The target is a CHRD domain-containing protein from Erythrobacteraceae.

Target sequence: MRQFQNLARTSLVAASALALSACASYSANDPLDFGTRLAADLDGANEVPKLGDPDGSGDFLAALNAEGRMCYEMEARGTDLITAAHIHEGAAGVAGGVAAPLITPQLGQRANACTEIDAGLAQRILDNPGGFYVNLHNADYPAGAIRGQLRIVE

Starting minibinder: MSFEFDFKSEEEALMFFEKMLHLLIKAVLKRLEKLDNEDKERAIRKALEALDILYEEFSRHFDDPQHRAAFDVTYINTKLIMEQIREEVRKQ

In silico complex, binder last:
Amino acid sequence: MRQFQNLARTSLVAASALALSACASYSANDPLDFGTRLAADLDGANEVPKLGDPDGSGDFLAALNAEGRMCYEMEARGTDLITAAHIHEGAAGVAGGVAAPLITPQLGQRANACTEIDAGLAQRILDNPGGFYVNLHNADYPAGAIRGQLRIVE
Amino acid sequence: MSFEFDFKSEEEALMFFEKMLHLLIKAVLKRLEKLDNEDKERAIRKALEALDILYEEFSRHFDDPQHRAAFDVTYINTKLIMEQIREEVRKQ
Repeated sequence: MRQFQNLARTSLVAASALALSACASYSANDPLDFGTRLAADLDGANEVPKLGDPDGSGDFLAALNAEGRMCYEMEARGTDLITAAHIHEGAAGVAGGVAAPLITPQLGQRANACTEIDAGLAQRILDNPGGFYVNLHNADYPAGAIRGQLRIVE
Repeated sequence: MSFEFDFKSEEEALMFFEKMLHLLIKAVLKRLEKLDNEDKERAIRKALEALDILYEEFSRHFDDPQHRAAFDVTYINTKLIMEQIREEVRKQ
């Protein structure tokens, strides 16, 4: 549970502009070259019950294994400052609860991070990726500025 | 004695915390437009101190592990943004 806080203590000492502490262990090859590949196409039109940012778009790419190791990258475009990012459990058109937190993309940058999620959650995502979505929040759109359902990709 | 907040749910507390931190960042950016470089460094330091106080004050409202993780990540994200702003100021 407090794995993000421990990661933050070590990662935040690194320069914020680079967010590379999450990538330090990835220096070998493609950090997304394991497990099952996941993606989401983020758009303000996908948010419910209220539409998100009509100018906002983004993308999410991840690798997730059954043990709960997840490495991911994502980007937001055309939005105001993003203050939170999550995976939620909910089908398209449903507003669901938080399943896992994500490191947000900073202004003008892609987010890159690795984390551990509960293995039971990982299994549920892998069993039904379309029942989960990624969204990014800000003050203008506190329920979500942009959103996309997860799908398995090759 | 800490200041008490009476939220209907942990999700409501999390949304409020996220909004406060977003507004903190916007306020800092707006204030920096009007300050000399020495005053900019001071304003950023004060904002980082305020962030830490808010983090400590809110920390006990979250029992659910996933809400707690989201709370911690929100703090981390805000700190990264403030450090990026500080580095830009120091380059001037």

Every structure and change in binding here is predicted rather than measured.

After the E18D and I25L mutations in the binder's first helix, does binding go down?

Result: Yes, predicted binding drops, and the starting sequence remains the parent. Binder E18 rests against target A84, and I25 against target L81. The variant cannot be placed reliably, so neither its contacts nor the mutation responsible can be identified.

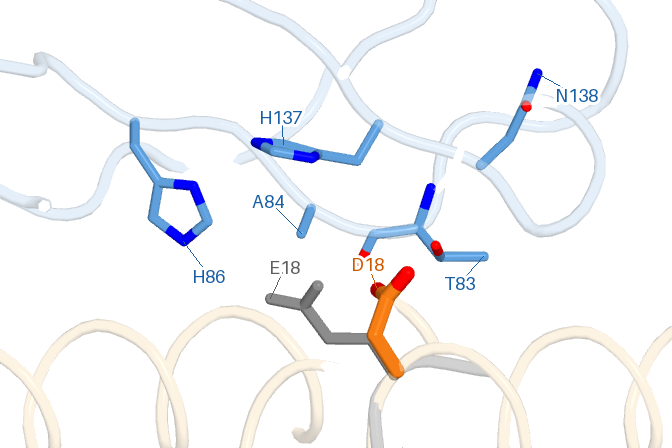
E18D laid onto the parent's pose near target A84 and H86, with the old side chain gray, the new one orange and target residues blue. Throughout, dashed lines are the polar contacts of just the one model drawn; the description keeps to bonds found in a majority of the models.

If the V73M variant were made, would it lose grip on the target?

Result: No, its predicted grip tightens, and V73M enters the parent sequence. In the binder's third helix, valine meets target P101 and I103. Methionine keeps both and adds target L102 as the binder repositions. Its longer, flexible side chain probably covers this nonpolar stretch better.

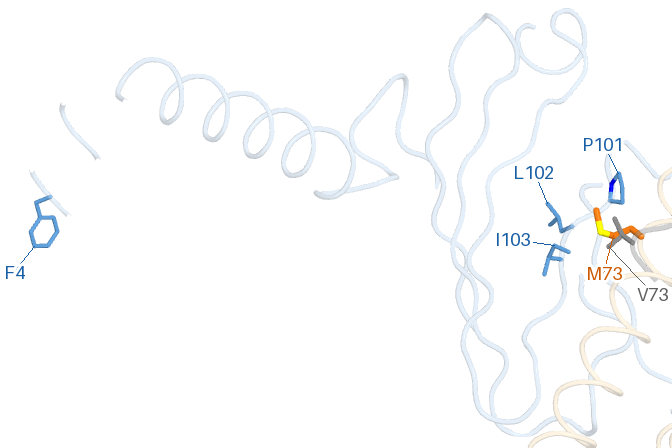
V73M with target P101, L102 and I103.

True or false: compared with the parent sequence, Q66N changes binding very little.

Result: False; predicted binding improves, and Q66N is kept. The third-helix glutamine only grazes target V98 and A99, whereas asparagine hydrogen-bonds to the V98 backbone. The shorter amide seems better matched to that distance, though the binder also moves, bringing its I81 against target L107.

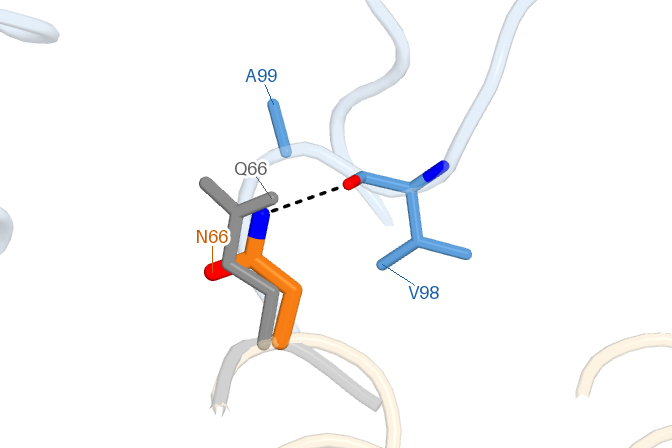
Q66N with target V98 and A99.

Does Q84E make a better or a worse binder?

Result: A worse one, by prediction, so Q84 stays. This third-helix glutamine lies against target L107 and hydrogen-bonds to its backbone. Glutamate keeps the packing but bonds to target Q109 instead. An amide can donate a hydrogen bond to a backbone carbonyl and a carboxylate cannot, which may explain the loss.

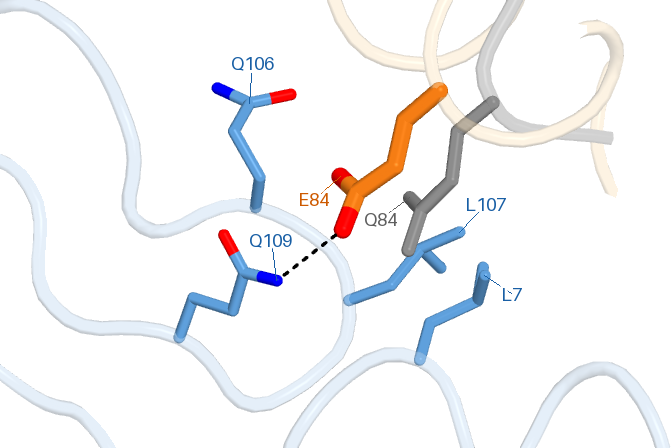
Q84E with target Q106, L107 and Q109.

After the L23F and I85F mutations, does binding go down?

Result: Yes, it falls in the prediction, and both are dropped. Binder L23, in the first helix, touches target A139, and I85, in the third, touches target L107. F23 makes no lasting contact, F85 only brushes L107, and binder I81 loses its hold on target Q106 and L107. Either rigid ring could be a poor fit.

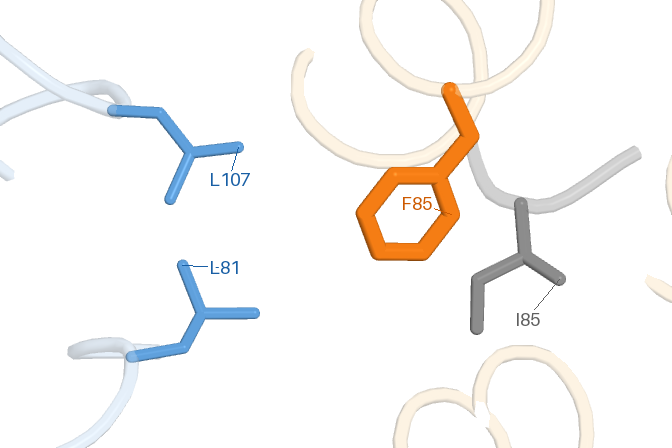
I85F with target L81 and L107.

Would the A70V variant lose grip on the target?

Result: Yes, its predicted grip loosens greatly, so A70 stays. This third-helix alanine sits just within reach of target H86, V98 and P101. Valine presses against V98 and P101, but the binder moves: its N66 and N77 lose hydrogen bonds to target V98 and T104, and its I81 leaves target L107. The added bulk probably acts as a wedge.

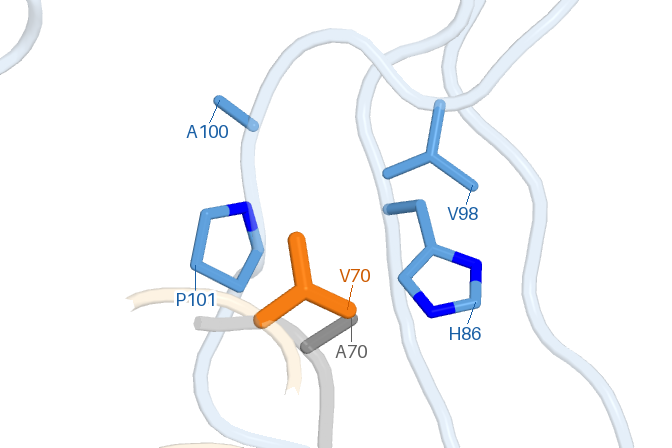
A70V with target H86, V98 and P101.

True or false: H67Y changes binding very little.

Result: False; computed binding improves, and H67Y joins the parent sequence. Histidine at this third-helix position has no consistent partner, while tyrosine settles against target V98. The larger ring likely covers nonpolar surface that histidine leaves exposed.

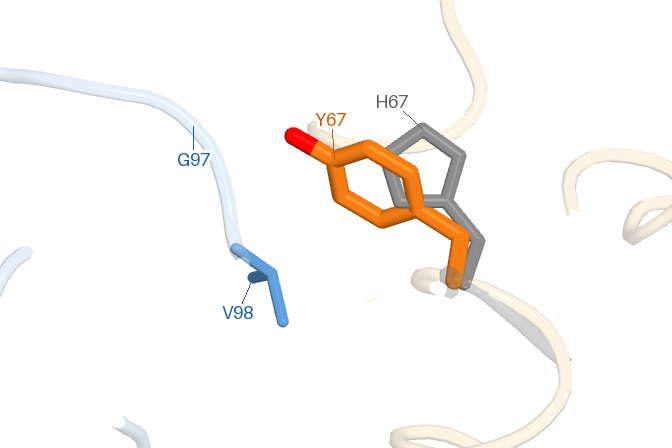
H67Y with target G97 and V98.

Does E88R make a better or a worse binder?

Result: Neither; it is predicted to be comparable, and the parent is unchanged. Late in the third helix, glutamate makes no stable contact, while arginine hydrogen-bonds to the backbone of target L107. The cost of ordering a long, flexible side chain may offset the new bond.

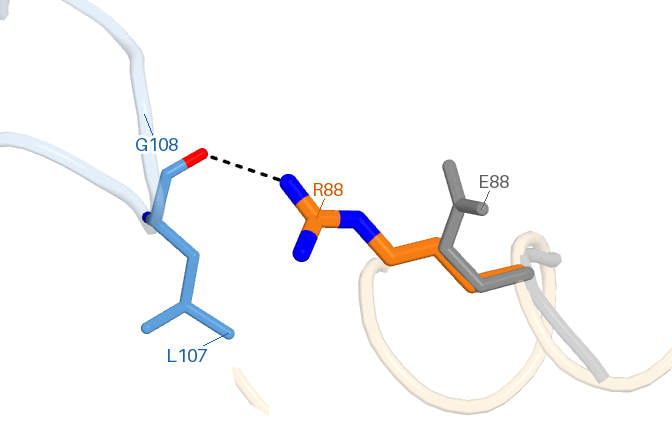
E88R with target L107 and G108.

After the M15Y and L80T mutations, does binding go down?

Result: Yes, modelled binding declines, and neither is kept. In the binder's first helix, M15 lies against target P142 and A143, while tyrosine meets target H137 instead. In the third, L80 covers target I103, while threonine only skims target Q106. Binder N66 and I81 also lose contacts with target V98 and Q106. Lost nonpolar packing at either mutated site could be the cause.

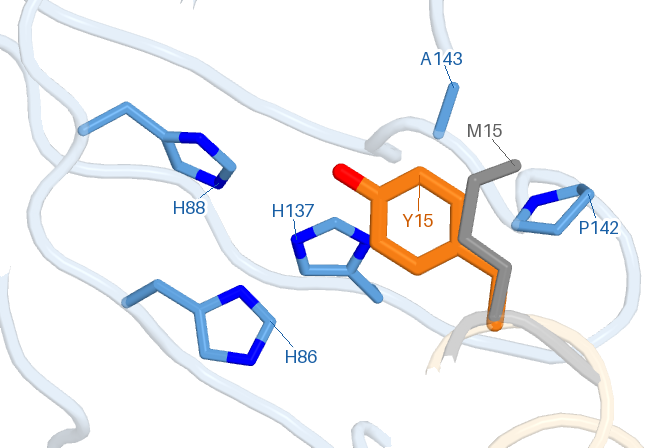
M15Y with target H137, P142 and A143, the old binder laid onto the new pose.

If the E18Q variant were made, would its grip loosen?

Result: Yes, it is expected to loosen, so E18 stays. In the current parent, this first-helix glutamate touches target A84 and hydrogen-bonds to target H86. Glutamine keeps only the A84 contact. The two side chains are nearly the same size, which suggests that the charged carboxylate is the better partner for the histidine.

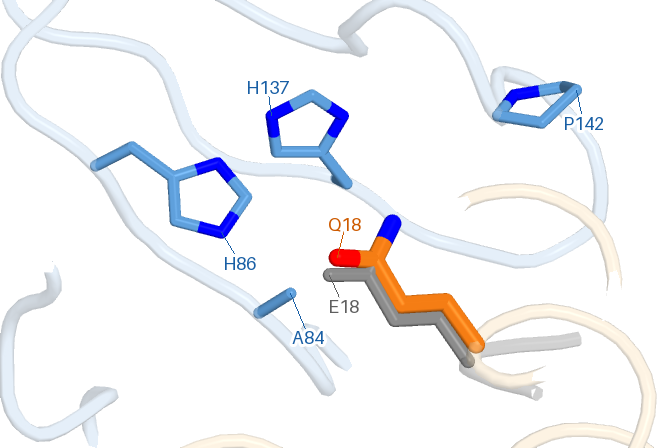
E18Q with target A84 and H86.

True or false: T74S and E88R together change binding very little.

Result: False; predicted binding improves, and both third-helix mutations are carried forward. Binder R88 again bonds to the backbone of target L107, and Y67 gains a hydrogen bond to the backbone of target V98. Since E88R alone made little difference to the same parent, T74S appears to matter, alone or with arginine. Its own contacts do not show why: serine, like threonine, only grazes target T83 and A84.

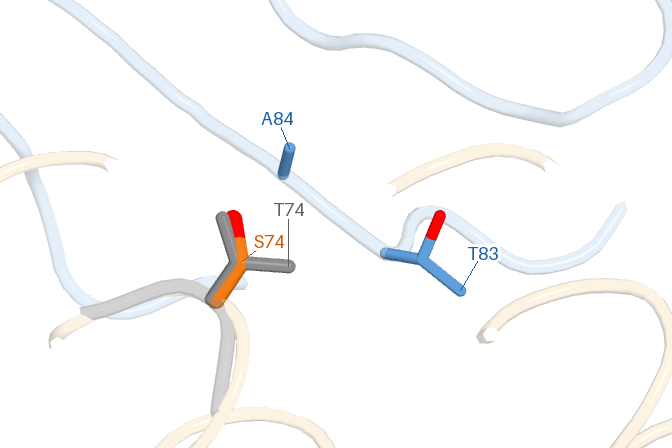
T74S with target T83 and A84, the old binder laid onto the new pose.

Does A70I make a better or a worse binder?

Result: A much worse one in the prediction, and it is discarded. Isoleucine reaches target V98, A100 and P101, where alanine makes only slight contact, and the binder is displaced. Its H22 and I25 gain contacts with target T83, but its M15 and K19 come away from target P142, A143 and A139. As with valine, there seems to be too little room.

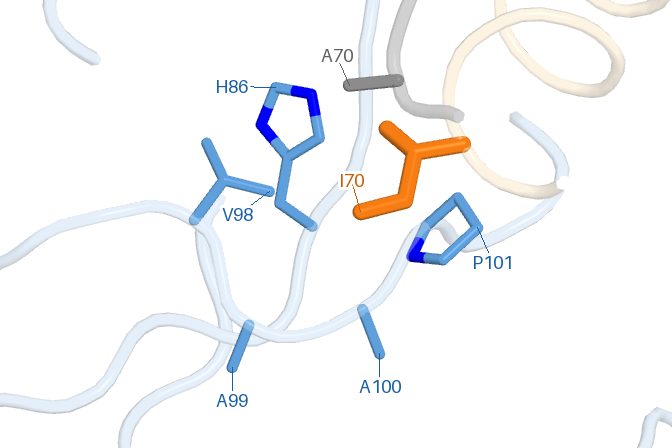
A70I with target V98, A100 and P101.

After the H22A mutation, does binding go down?

Result: No, predicted binding goes up instead, and H22A is kept. The first-helix histidine hydrogen-bonds to the backbones of target L81 and A139 and touches target T83 and N138 as well. Alanine retains only packing against T83 and A139, but the binder resettles. Its K26 forms a salt bridge with target D140, K19 moves from target A139 to P142, I25 moves from target L81 to T83, and M15 leaves P142. The small side chain may permit a better overall fit that outweighs the lost bonds.

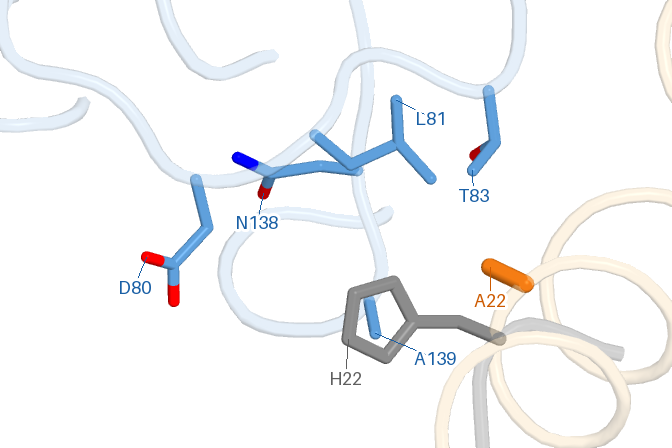
H22A with target L81, T83, N138 and A139.

Would a variant with M15I and D36N lose grip on the target?

Result: No, its predicted grip stays about the same, and neither is adopted. At binder position 15, isoleucine touches target P142 where methionine touches A143. Loop position 36 has no lasting contact either way. Binder I81 gains target Q106, while N77 and R88 lose hydrogen bonds to target T104 and L107, so gains and losses may cancel.

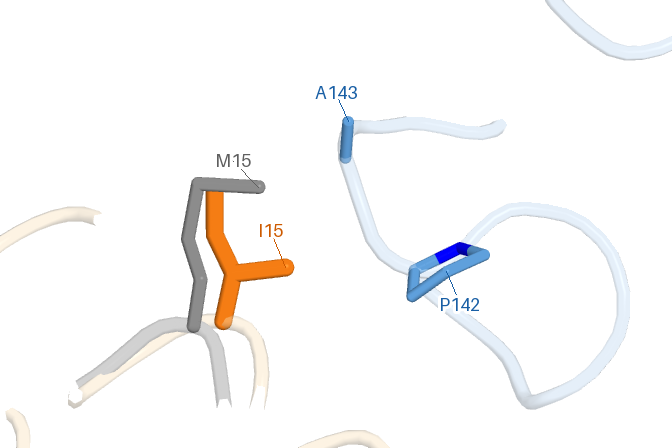
M15I with target P142 and A143.

True or false: I25A changes binding very little.

Result: True, as modelled, and the parent keeps I25. This first-helix isoleucine rests on target T83, while alanine scarcely reaches T83 or target L81. New contacts may compensate: binder K26 forms a salt bridge with target D80, I81 makes a backbone hydrogen bond to target Q106, and I85 meets target L107.

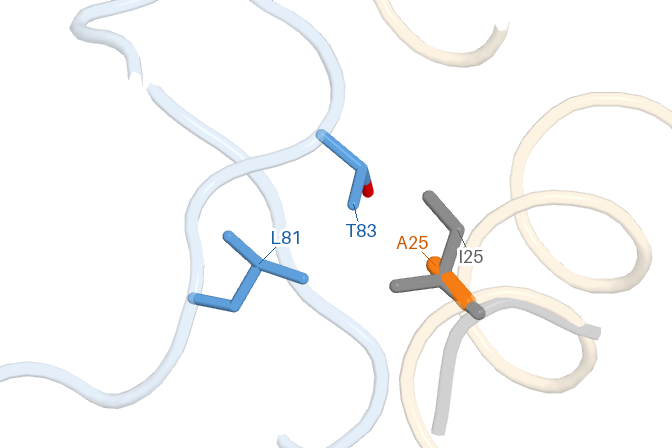
I25A with target L81 and T83.

Does N77Y make a better or a worse binder?

Result: A far worse one, by prediction, so N77 stays. This third-helix asparagine hydrogen-bonds to the backbones of target L102 and T104 and to the T104 side chain, while nestling against target I103. Tyrosine keeps the T104 backbone bond and reaches target Q106, but the binder moves. Despite gains at its M15 and N66, its M73 loses target L102 and I103, and I25 loses target T83. The ring is probably too large to replace a compact amide here.

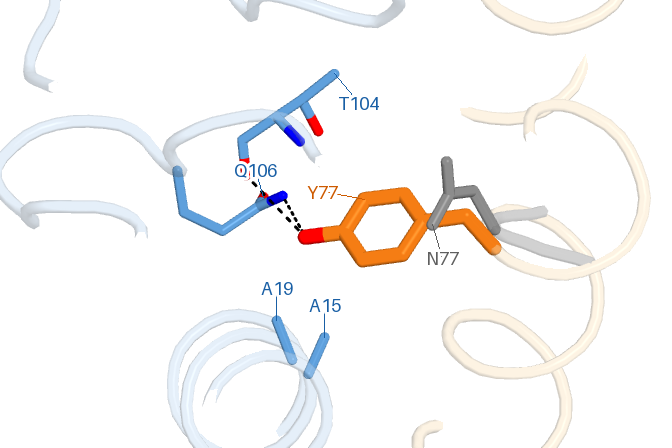
N77Y with target T104 and Q106, the old binder laid onto the new pose.

After the M82L mutation, does binding go down?

Result: No, predicted binding stays about level, and the parent is retained. Neither side chain at this third-helix position engages the target consistently, which probably explains the tolerance. Nearby, binder L80, I81 and I85 gain contacts with target Q106 or L107, while I81 leaves target T83.

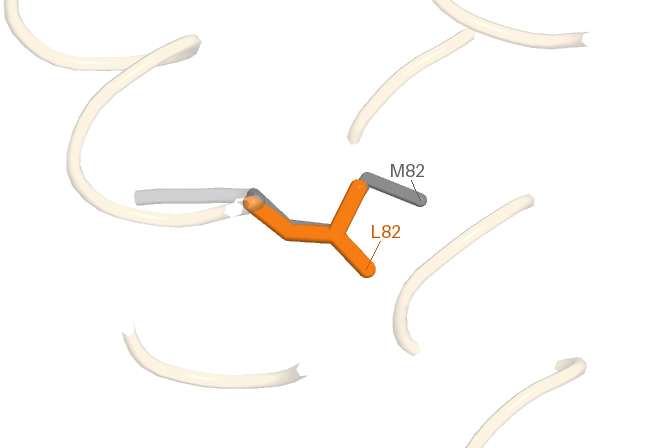
M82L, with no target residue close enough to be drawn.

The best design carries H22A, Q66N, H67Y, V73M, T74S and E88R, and is predicted to bind far better than the starting sequence.

Final sequence: MSFEFDFKSEEEALMFFEKMLALLIKAVLKRLEKLDNEDKERAIRKALEALDILYEEFSRHFDDPNYRAAFDMSYINTKLIMEQIRERVRKQ

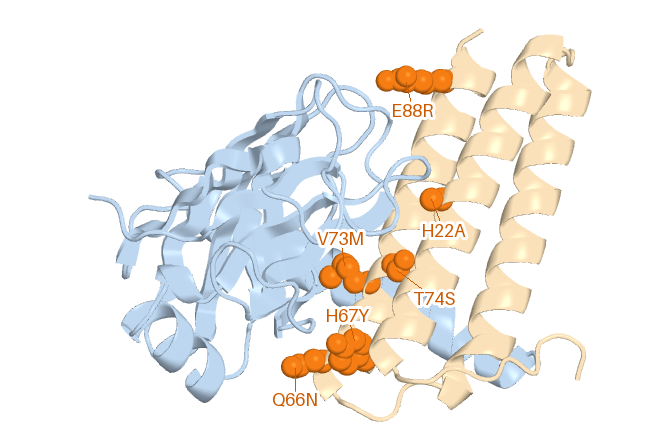
The final complex, with the target pale blue, the binder pale orange and side chains that differ from the start as orange spheres.

The predictions favor a binder whose third helix follows the target from V98 to L107, combining nonpolar packing with hydrogen bonds to the backbone. Binder N66 and Y67 supply a short amide and an aromatic ring for target V98. A flexible M73 spans target P101 to I103, flanked by A69 and L80, while I81 meets target L81 and T83. The amides of binder N77 and Q84 suit the backbone at target L102, T104 and L107. Binder R88 also bonds to L107, but is favored only together with S74.

In the first helix, the predictions favor an acidic E18 for target H86 and a small residue at position 22, against target T83 and A139. Binder K26 pairs with target D140, and M15 and K19 cover target A143 and P142. Binder positions 25 and 82 appear more forgiving.

Above all, the predictions argue against branched bulk at binder position 70 and a large ring at 77, followed by an acid at 84 or a neutral amide at 18. On this target, a new contact appears useful only when the rest of the binder can still sit well.